# Mutating a minibinder against an HNH endonuclease

The target is an HNH endonuclease.

Target sequence: MGVKKPKPYNNGTMTSAGFWGMIRSALRQKSRWWKPVAEAKKLARRVYKGKNKRQKWEYQCNHCKKWFPDKNIQVDHIVEAGSLKCKEDLPDFVERLFCEVDGFQVLCKPCHKVKTDVYKKSLKK

Starting binder: QMSLEEQVRQRMNRLKQFARYLALSPEHIESLMGQLPAWERNALEYLVRRARRRRAAAGDDREARRAYDQAIRLLEEAIRLLRRAQ

The two are predicted to dock like this:
């Protein structure tokens, strides 16, 4: 038996979580075009000299230090962009999301998952 | 006599009072503690750099400058302790 959440947005039909989740999603989608993300990826790469002659680059995971093709890595916020729950969160959320190049790192997908899982676990406290 | 991990955790808990100066929430600091020691000092070193840039931009705001100095001290102490652990 849970407490019903207030719905202060969209004429009484949308919760604060729904509204700010929509705003967060829009900002995160646009951040894919944030130039420092691409720059951080370029800083982690080297010319691939292995058997697959169609592969030009490989990328180093900043955690395990192994090298991977493009499809097996992600650009990671060293400090997570985190939540946007209210208007007051907005300035700091924008600074975290649109950080400079030194706030990003490349991680292979397994290492990225471990880091993300630790972060998600800390939110449930 | 606290372990090195407990000493790091103590500094990180004190860092929470400066979270807004670092553009962090308490949840970020909890996450950083959960990543240690397995995940390296990289995040703490990045936060020192960010804190120094924000301090430089703060101008004559003495309260902000003191907060940044305290946050940097706590971060650098945590980094030093982590280096001793490895």
């Amino acid at each position: 038996m849970g407490v019903k959440k207030p719905k202060p947005y969209n004429n009484g039909t949308m919760t604060s979580a729904g509204f700010w989740g929509m705003i967060r999603s829009a900002l995160r989608q646009k951040s894919r075009w944030w130039k420092p993300v691409a720059e951080a990826k370029k800083l982690a790469r080297r010319v691939y000299k292995g058997k697959n002659k169609r592969q030009k680059w490989e990328y180093q995971c900043n955690h395990c230090k192994k090298w991977f093709p493009d499809k097996n890595i992600q650009v990671d916020h060293i400090v997570e962009a985190g939540s946007l729950k209210c208007k007051e969160d907005l300035p700091d959320f924008v600074e975290r999301l649109f950080c400079e190049v030194d706030g990003f790192q490349v991680l292979c997908k397994p290492c990225h998952k471990v880091k993300t899982d630790v972060y998600k676990k800390s939110l449930k406290k | 006599q606290m372990s090195l991990e407990e000493q790091v955790r103590q500094r990180m808990n004190r860092l929470k009072q400066f979270a807004r100066y670092l553009a962090l929430s308490p949840e970020h600091i909890e996450s950083l503690m959960g990543q240690l020691p397995a995940w390296e000092r990289n995040a703490l070193e990045y936060l020192v750099r960010r804190a120094r840039r924000r301090r430089a931009a703060a101008g004559d705001d003495r309260e902000a400058r003191r907060a940044y100095d305290q946050a940097i001290r706590l971060l650098e102490e945590a980094i030093r302790l982590l280096r001793r652990a490895q």

Nothing here is measured: every structure and every effect on binding is a prediction.

## Round 1: R20Y, A23R, Y46S

Does this variant improve on the starting binder?

Result: No, it is a large predicted step backward. No reliable binding pose emerges. Binder Y46 rests against target I78, V79, D102 and G103, and serine may be too small to replace it. The changes at R20 and A23, both beside target D92, could also contribute.

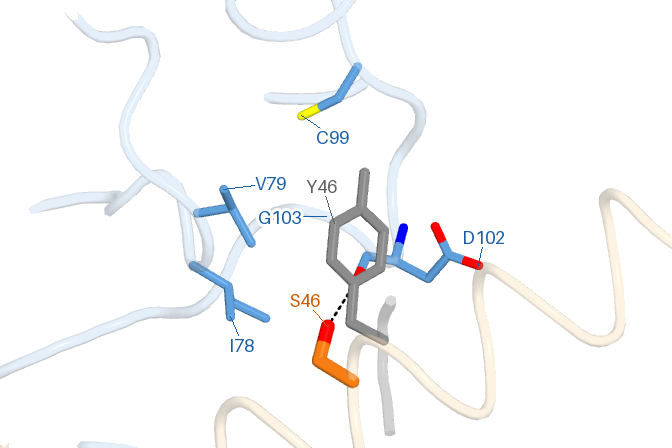
Y46S near target I78, V79, D102 and G103, with the old side chain gray, the new one orange and target residues blue. The close-ups each come from a single predicted structure, whose polar contacts are dashed; only those that persist from model to model count as bonds in the text.

## Round 2: E30M, A43M, Y46L

Do these mutations strengthen the starting binder's hold?

Result: No, predicted binding weakens. L46 keeps tyrosine's neighbors and M43 reaches target I78 and K115, but uncharged M30 gives up a salt bridge to target K125, a possible cost.

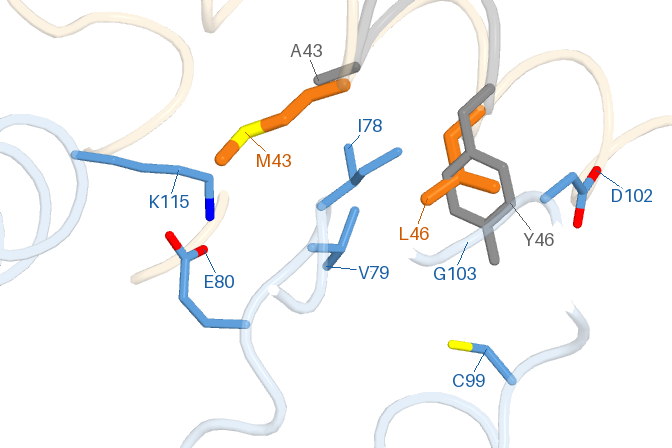
Y46L and A43M near target I78, V79 and K115.

## Round 3: S31A, W39F, A85M

Do these mutations loosen or tighten the grip?

Result: They tighten it in the model, and this becomes the working design. F39 keeps target H63 and K115 and trades C111 and V114 for L107, so the smaller ring may fit this patch better. A31 stays against target Y119, and binder Q35 gains a hydrogen bond to the target K115 backbone. M85 makes no lasting contact.

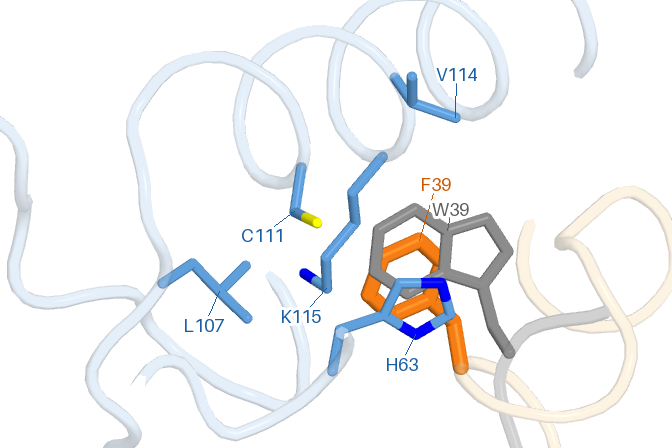
W39F among target H63, L107, C111, V114 and K115.

## Round 4: N42S, Y46Q, L82V

Is this an improvement on the working design?

Result: No, predicted binding is far weaker. S42 loses the hydrogen bond to target Q105, while Q46 gains one to the target V79 backbone. Binder Q35 loses its backbone bond, and binder R53 swings from target D102 to E95. V82 has no steady target contact, so any effect it has is probably indirect.

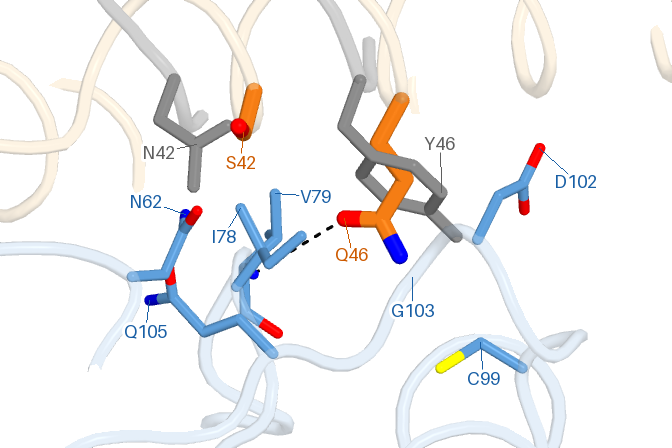
Y46Q and N42S near target I78, V79, G103 and Q105.

## Round 5: H28D, A38K, R53N

Does this trio strengthen binding?

Result: No, the modelled hold weakens. D28 forms a salt bridge with target R96, but neutral N53 loses the one to target D102, perhaps a poor trade. K38 only grazes the target.

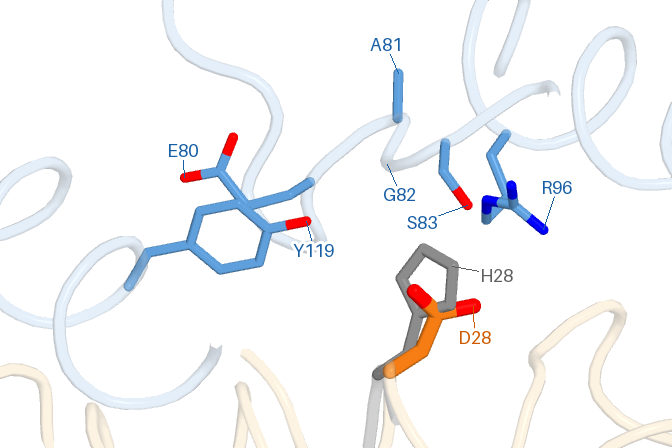
H28D near target E80, G82 and R96.

## Round 6: A23V, N42G, R50I

Which way do these mutations move the grip?

Result: They are predicted to weaken it. V23 adds contact with target E95 and R96, but G42 loses the bond to target Q105, I50 sits clear of the target, and Q35's backbone bond disappears. Glycine may also destabilize the binder's third helix.

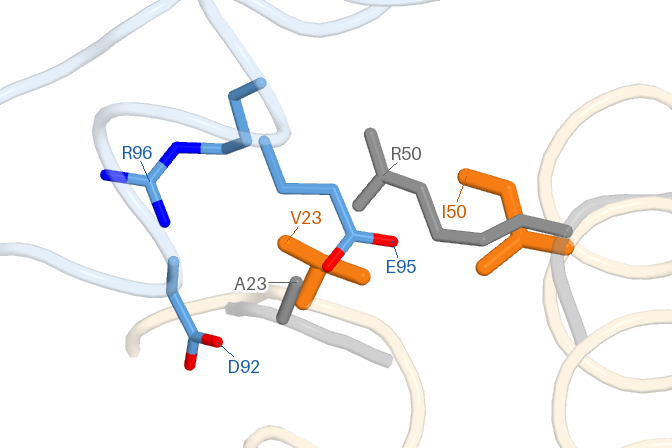
A23V and R50I near target D92, E95 and R96.

## Round 7: A31L, G34L, F39Y

Does this variant beat the working design?

Result: No, it falls far behind in the prediction. L31 adds target V118, L34 meets target S122, and Y39 hydrogen-bonds to the target C111 backbone while leaving L107. These mostly added contacts do not explain the drop.

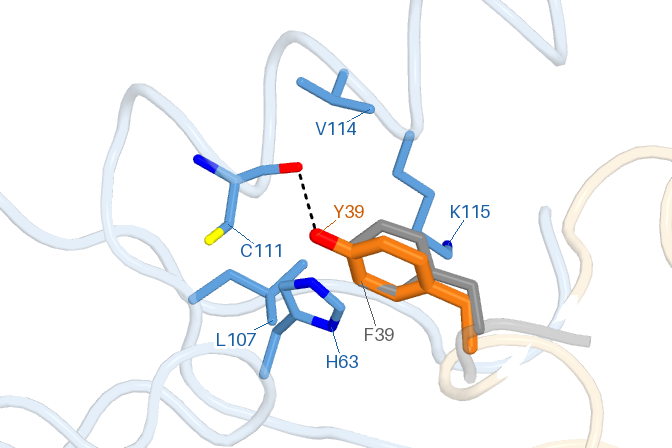
F39Y among target H63, L107, C111 and K115.

## Round 8: A31E, A38T, R54K

Does the binder hold on more firmly with these?

Result: No, computed binding weakens. K54 preserves the salt bridge to target E95, and T38 makes only glancing contact. E31 puts a charge against target Y119, which may be unfavorable. Binder F39 also slips off target L107, and Q35 loses its backbone bond.

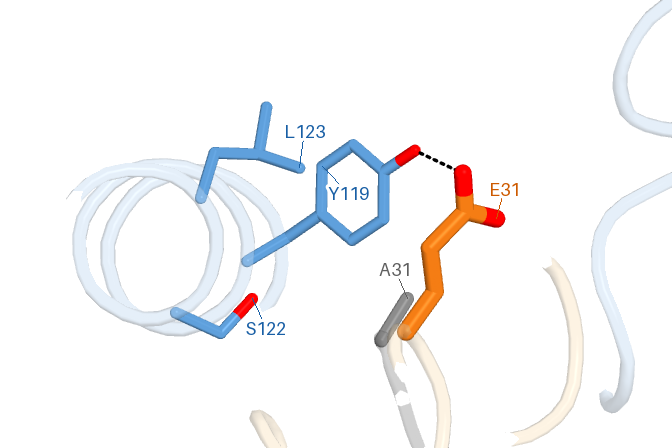
A31E beside target Y119, S122 and L123.

## Round 9: E30D, A31F, R50P

Is the grip weaker or stronger with this set?

Result: Weaker, the model predicts. F31 adds target E80, while D30 and P50 make no lasting contact. Proline may distort the third helix, consistent with binder R49 losing its hydrogen bond and R53 its salt bridge to target D102.

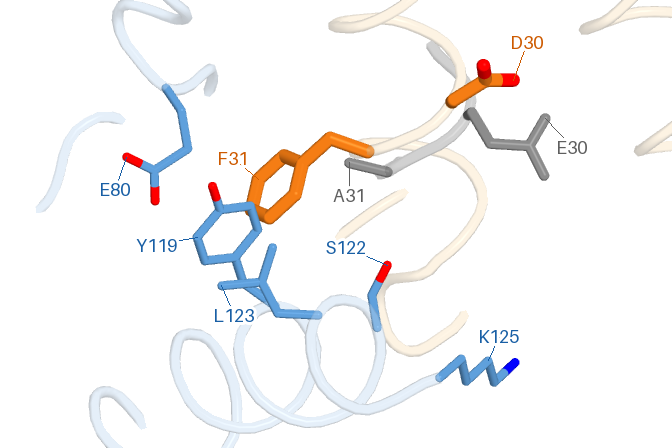
A31F and E30D near target E80, Y119 and S122.

## Round 10: A31L, F39Y, R49W

Is this combination an improvement?

Result: No, it is a major predicted setback. Tryptophan touches target D102 but cannot replace arginine's charge pairing, and binder R53 loses its bridge there too. L31 spreads onto target S122 and L123, and Y39 again bonds to the target C111 backbone. A31L and F39Y have now fared badly together twice, though neither is isolated.

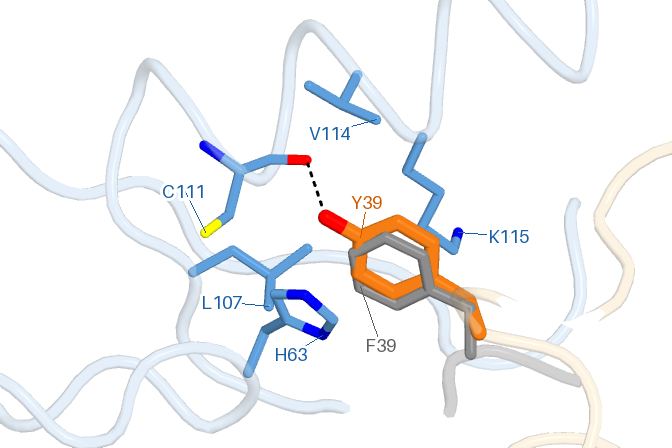
F39Y near target H63, L107, C111 and V114.

## Round 11: Y46F, R49Y, R54Q

Do these mutations strengthen the hold?

Result: No, predicted binding drops sharply. F46 keeps the same neighbors, but Y49 only brushes target D102, and Q54 reduces the salt bridge with target E95 to a hydrogen bond. Removing positive charge from this acidic surface is the likely cost.

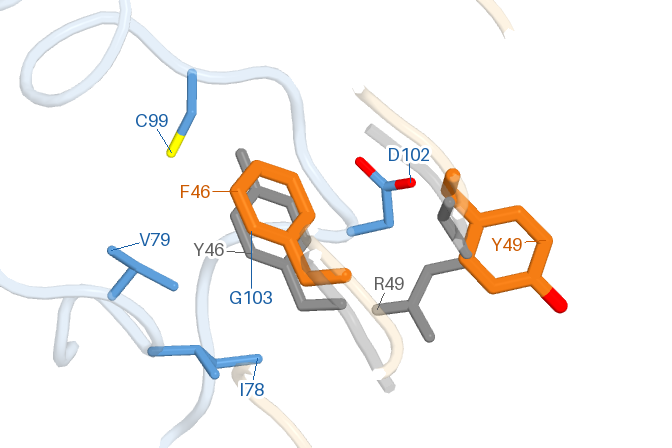
Y46F and R49Y near target V79, D102 and G103.

## Round 12: A31S, L36D, F39L

Does this set loosen or tighten the grip?

Result: Neither, the modelled grip is essentially unchanged, so the working design stays. S31 still meets target Y119. D36 gains a hydrogen bond to target H63, perhaps offsetting L39's lost contact with target L107 and Q35's lost backbone bond.

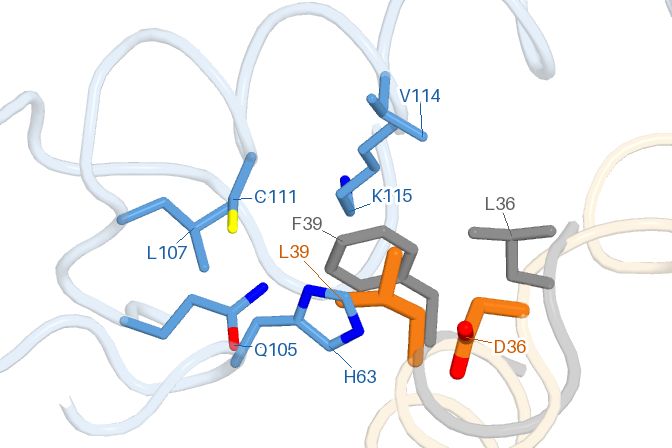
F39L and L36D near target H63, L107 and K115.

## Round 13: L36D, N42S, Y46Q

Does this variant improve on the working design?

Result: Yes, it is a predicted improvement and becomes the working design. D36 and S42 touch the target only lightly, and Q46 lies against target V79 and G103. Binder H28 gains contact with target E80, and Q35 with target K115, suggesting a subtle reseating.

Round 4 had the same N42S and Y46Q, with L82V instead of L36D. Keeping L82, adding D36 or both must account for the contrast.

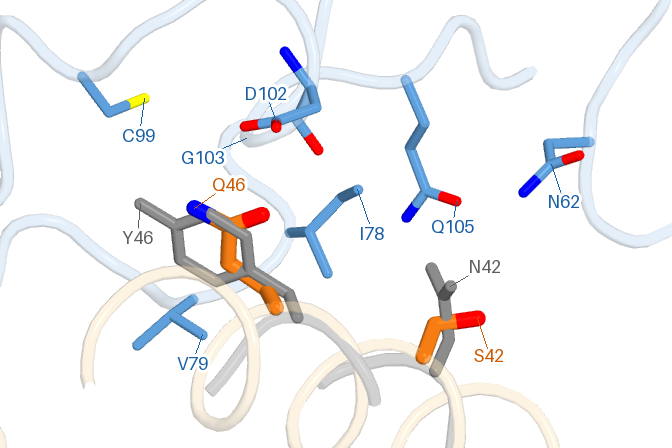
Y46Q and N42S near target N62, I78, V79 and G103.

## Round 14: A23S, D36E, Q46Y

Do these changes strengthen binding?

Result: No, it is predicted to weaken. S23 adds a hydrogen bond to target D92, Y46 regains target D102, and E36 grazes target V114 instead of H63. Possibly more important, binder R54 loses its salt bridge to target D92, and H28 moves from target E80 to R96.

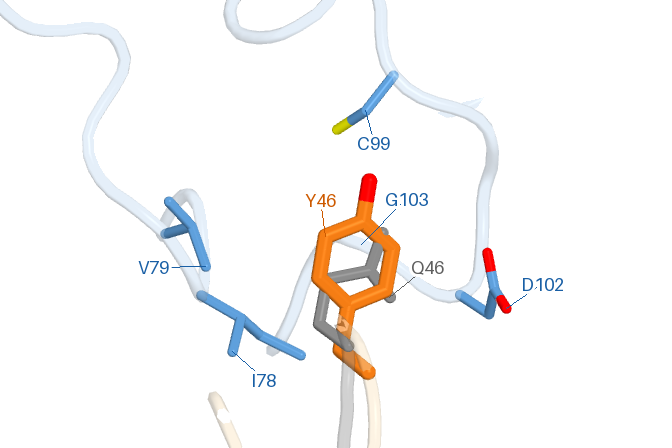
Q46Y near target V79, D102 and G103.

## Round 15: Q1H, H28T, G34A

What happens to the grip here?

Result: It stays about level in the prediction, and the working design is kept. H1 has no steady contact and A34 skims the target. T28 gives up target E80 and most contact with Y119, suggesting that histidine is not essential here.

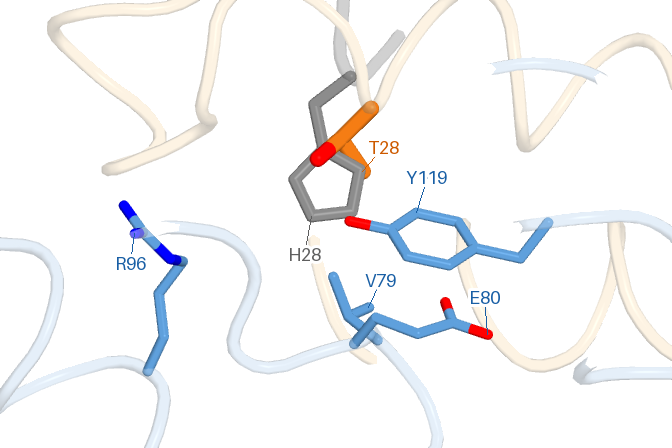
H28T near target E80 and Y119.

## Round 16: Q35E, F39L, R54L

Is this variant a step forward?

Result: No, it is predicted to be far worse, and the model finds no dependable pose. F39L was tolerated in round 12, so suspicion leans toward the others. L54 cannot form salt bridges with target D92 and E95, and E35 lacks the amide that can donate a hydrogen bond to the target K115 backbone.

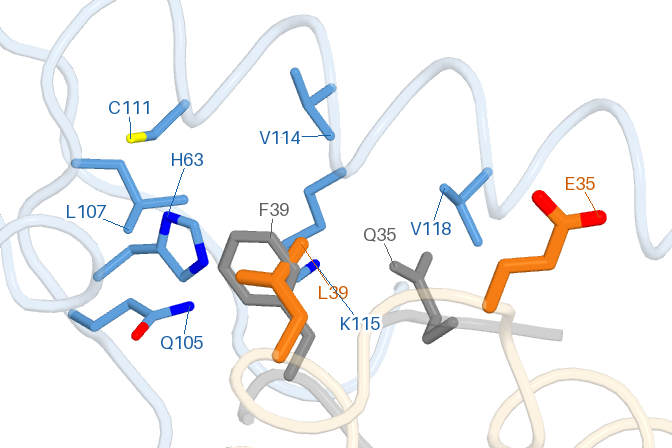
F39L and Q35E near target H63, L107, K115 and V118.

## Round 17: F39P, S42L, R49H

Do these mutations firm up the hold?

Result: No, predicted binding is much weaker, with no trustworthy pose. Proline removes the ring that meets target H63, L107, C111 and K115, and histidine is a poor substitute for arginine at target D102. Leucine may also crowd the space beside target N62 and I78.

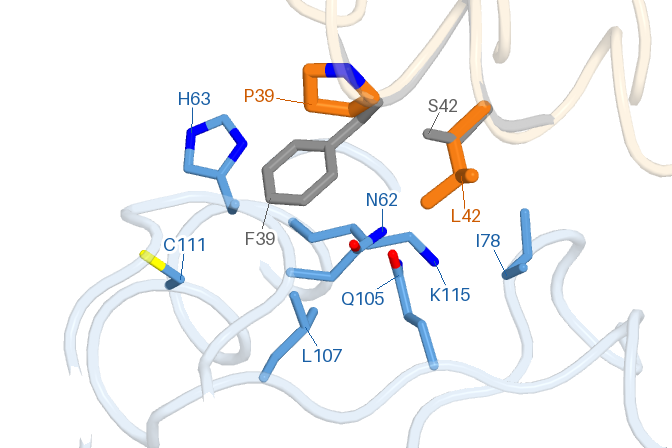
F39P and S42L, laid onto the earlier design's pose, near target N62, H63, I78 and L107.

## What this target wants from a binder

The best design comes from round 13 and carries S31A, L36D, W39F, N42S, Y46Q and A85M. It is predicted to bind far better than the start, with a confidently modelled interface.

Final binder: QMSLEEQVRQRMNRLKQFARYLALSPEHIEALMGQDPAFERSALEQLVRRARRRRAAAGDDREARRAYDQAIRLLEEAIRLLRRMQ

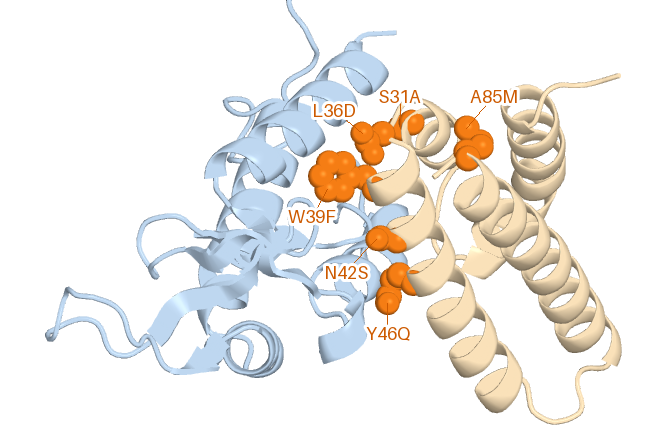
The final complex, with the target pale blue, the binder pale orange and side chains that differ from the start as orange spheres.

Because mutations come in groups, these preferences are inferences. The predictions favor arginines at binder positions 49, 53 and 54, facing target D102, E95 and D92. Every variant that replaces one does worse.

They also favor a hydrophobic side chain at 39, preferably phenylalanine, against target H63, L107, C111 and K115, with Q35 bonding to the K115 backbone. Small residues suit position 23, where alanine meets target D92 and R96, and position 31, where alanine or serine meets target Y119. L47 and Q46 cover target V79, with glutamine favored in the company of D36, S42 and L82.

The predictions argue against bulk or charge at 31, proline in the third helix, and giving up the arginines' salt bridges for extra contact elsewhere.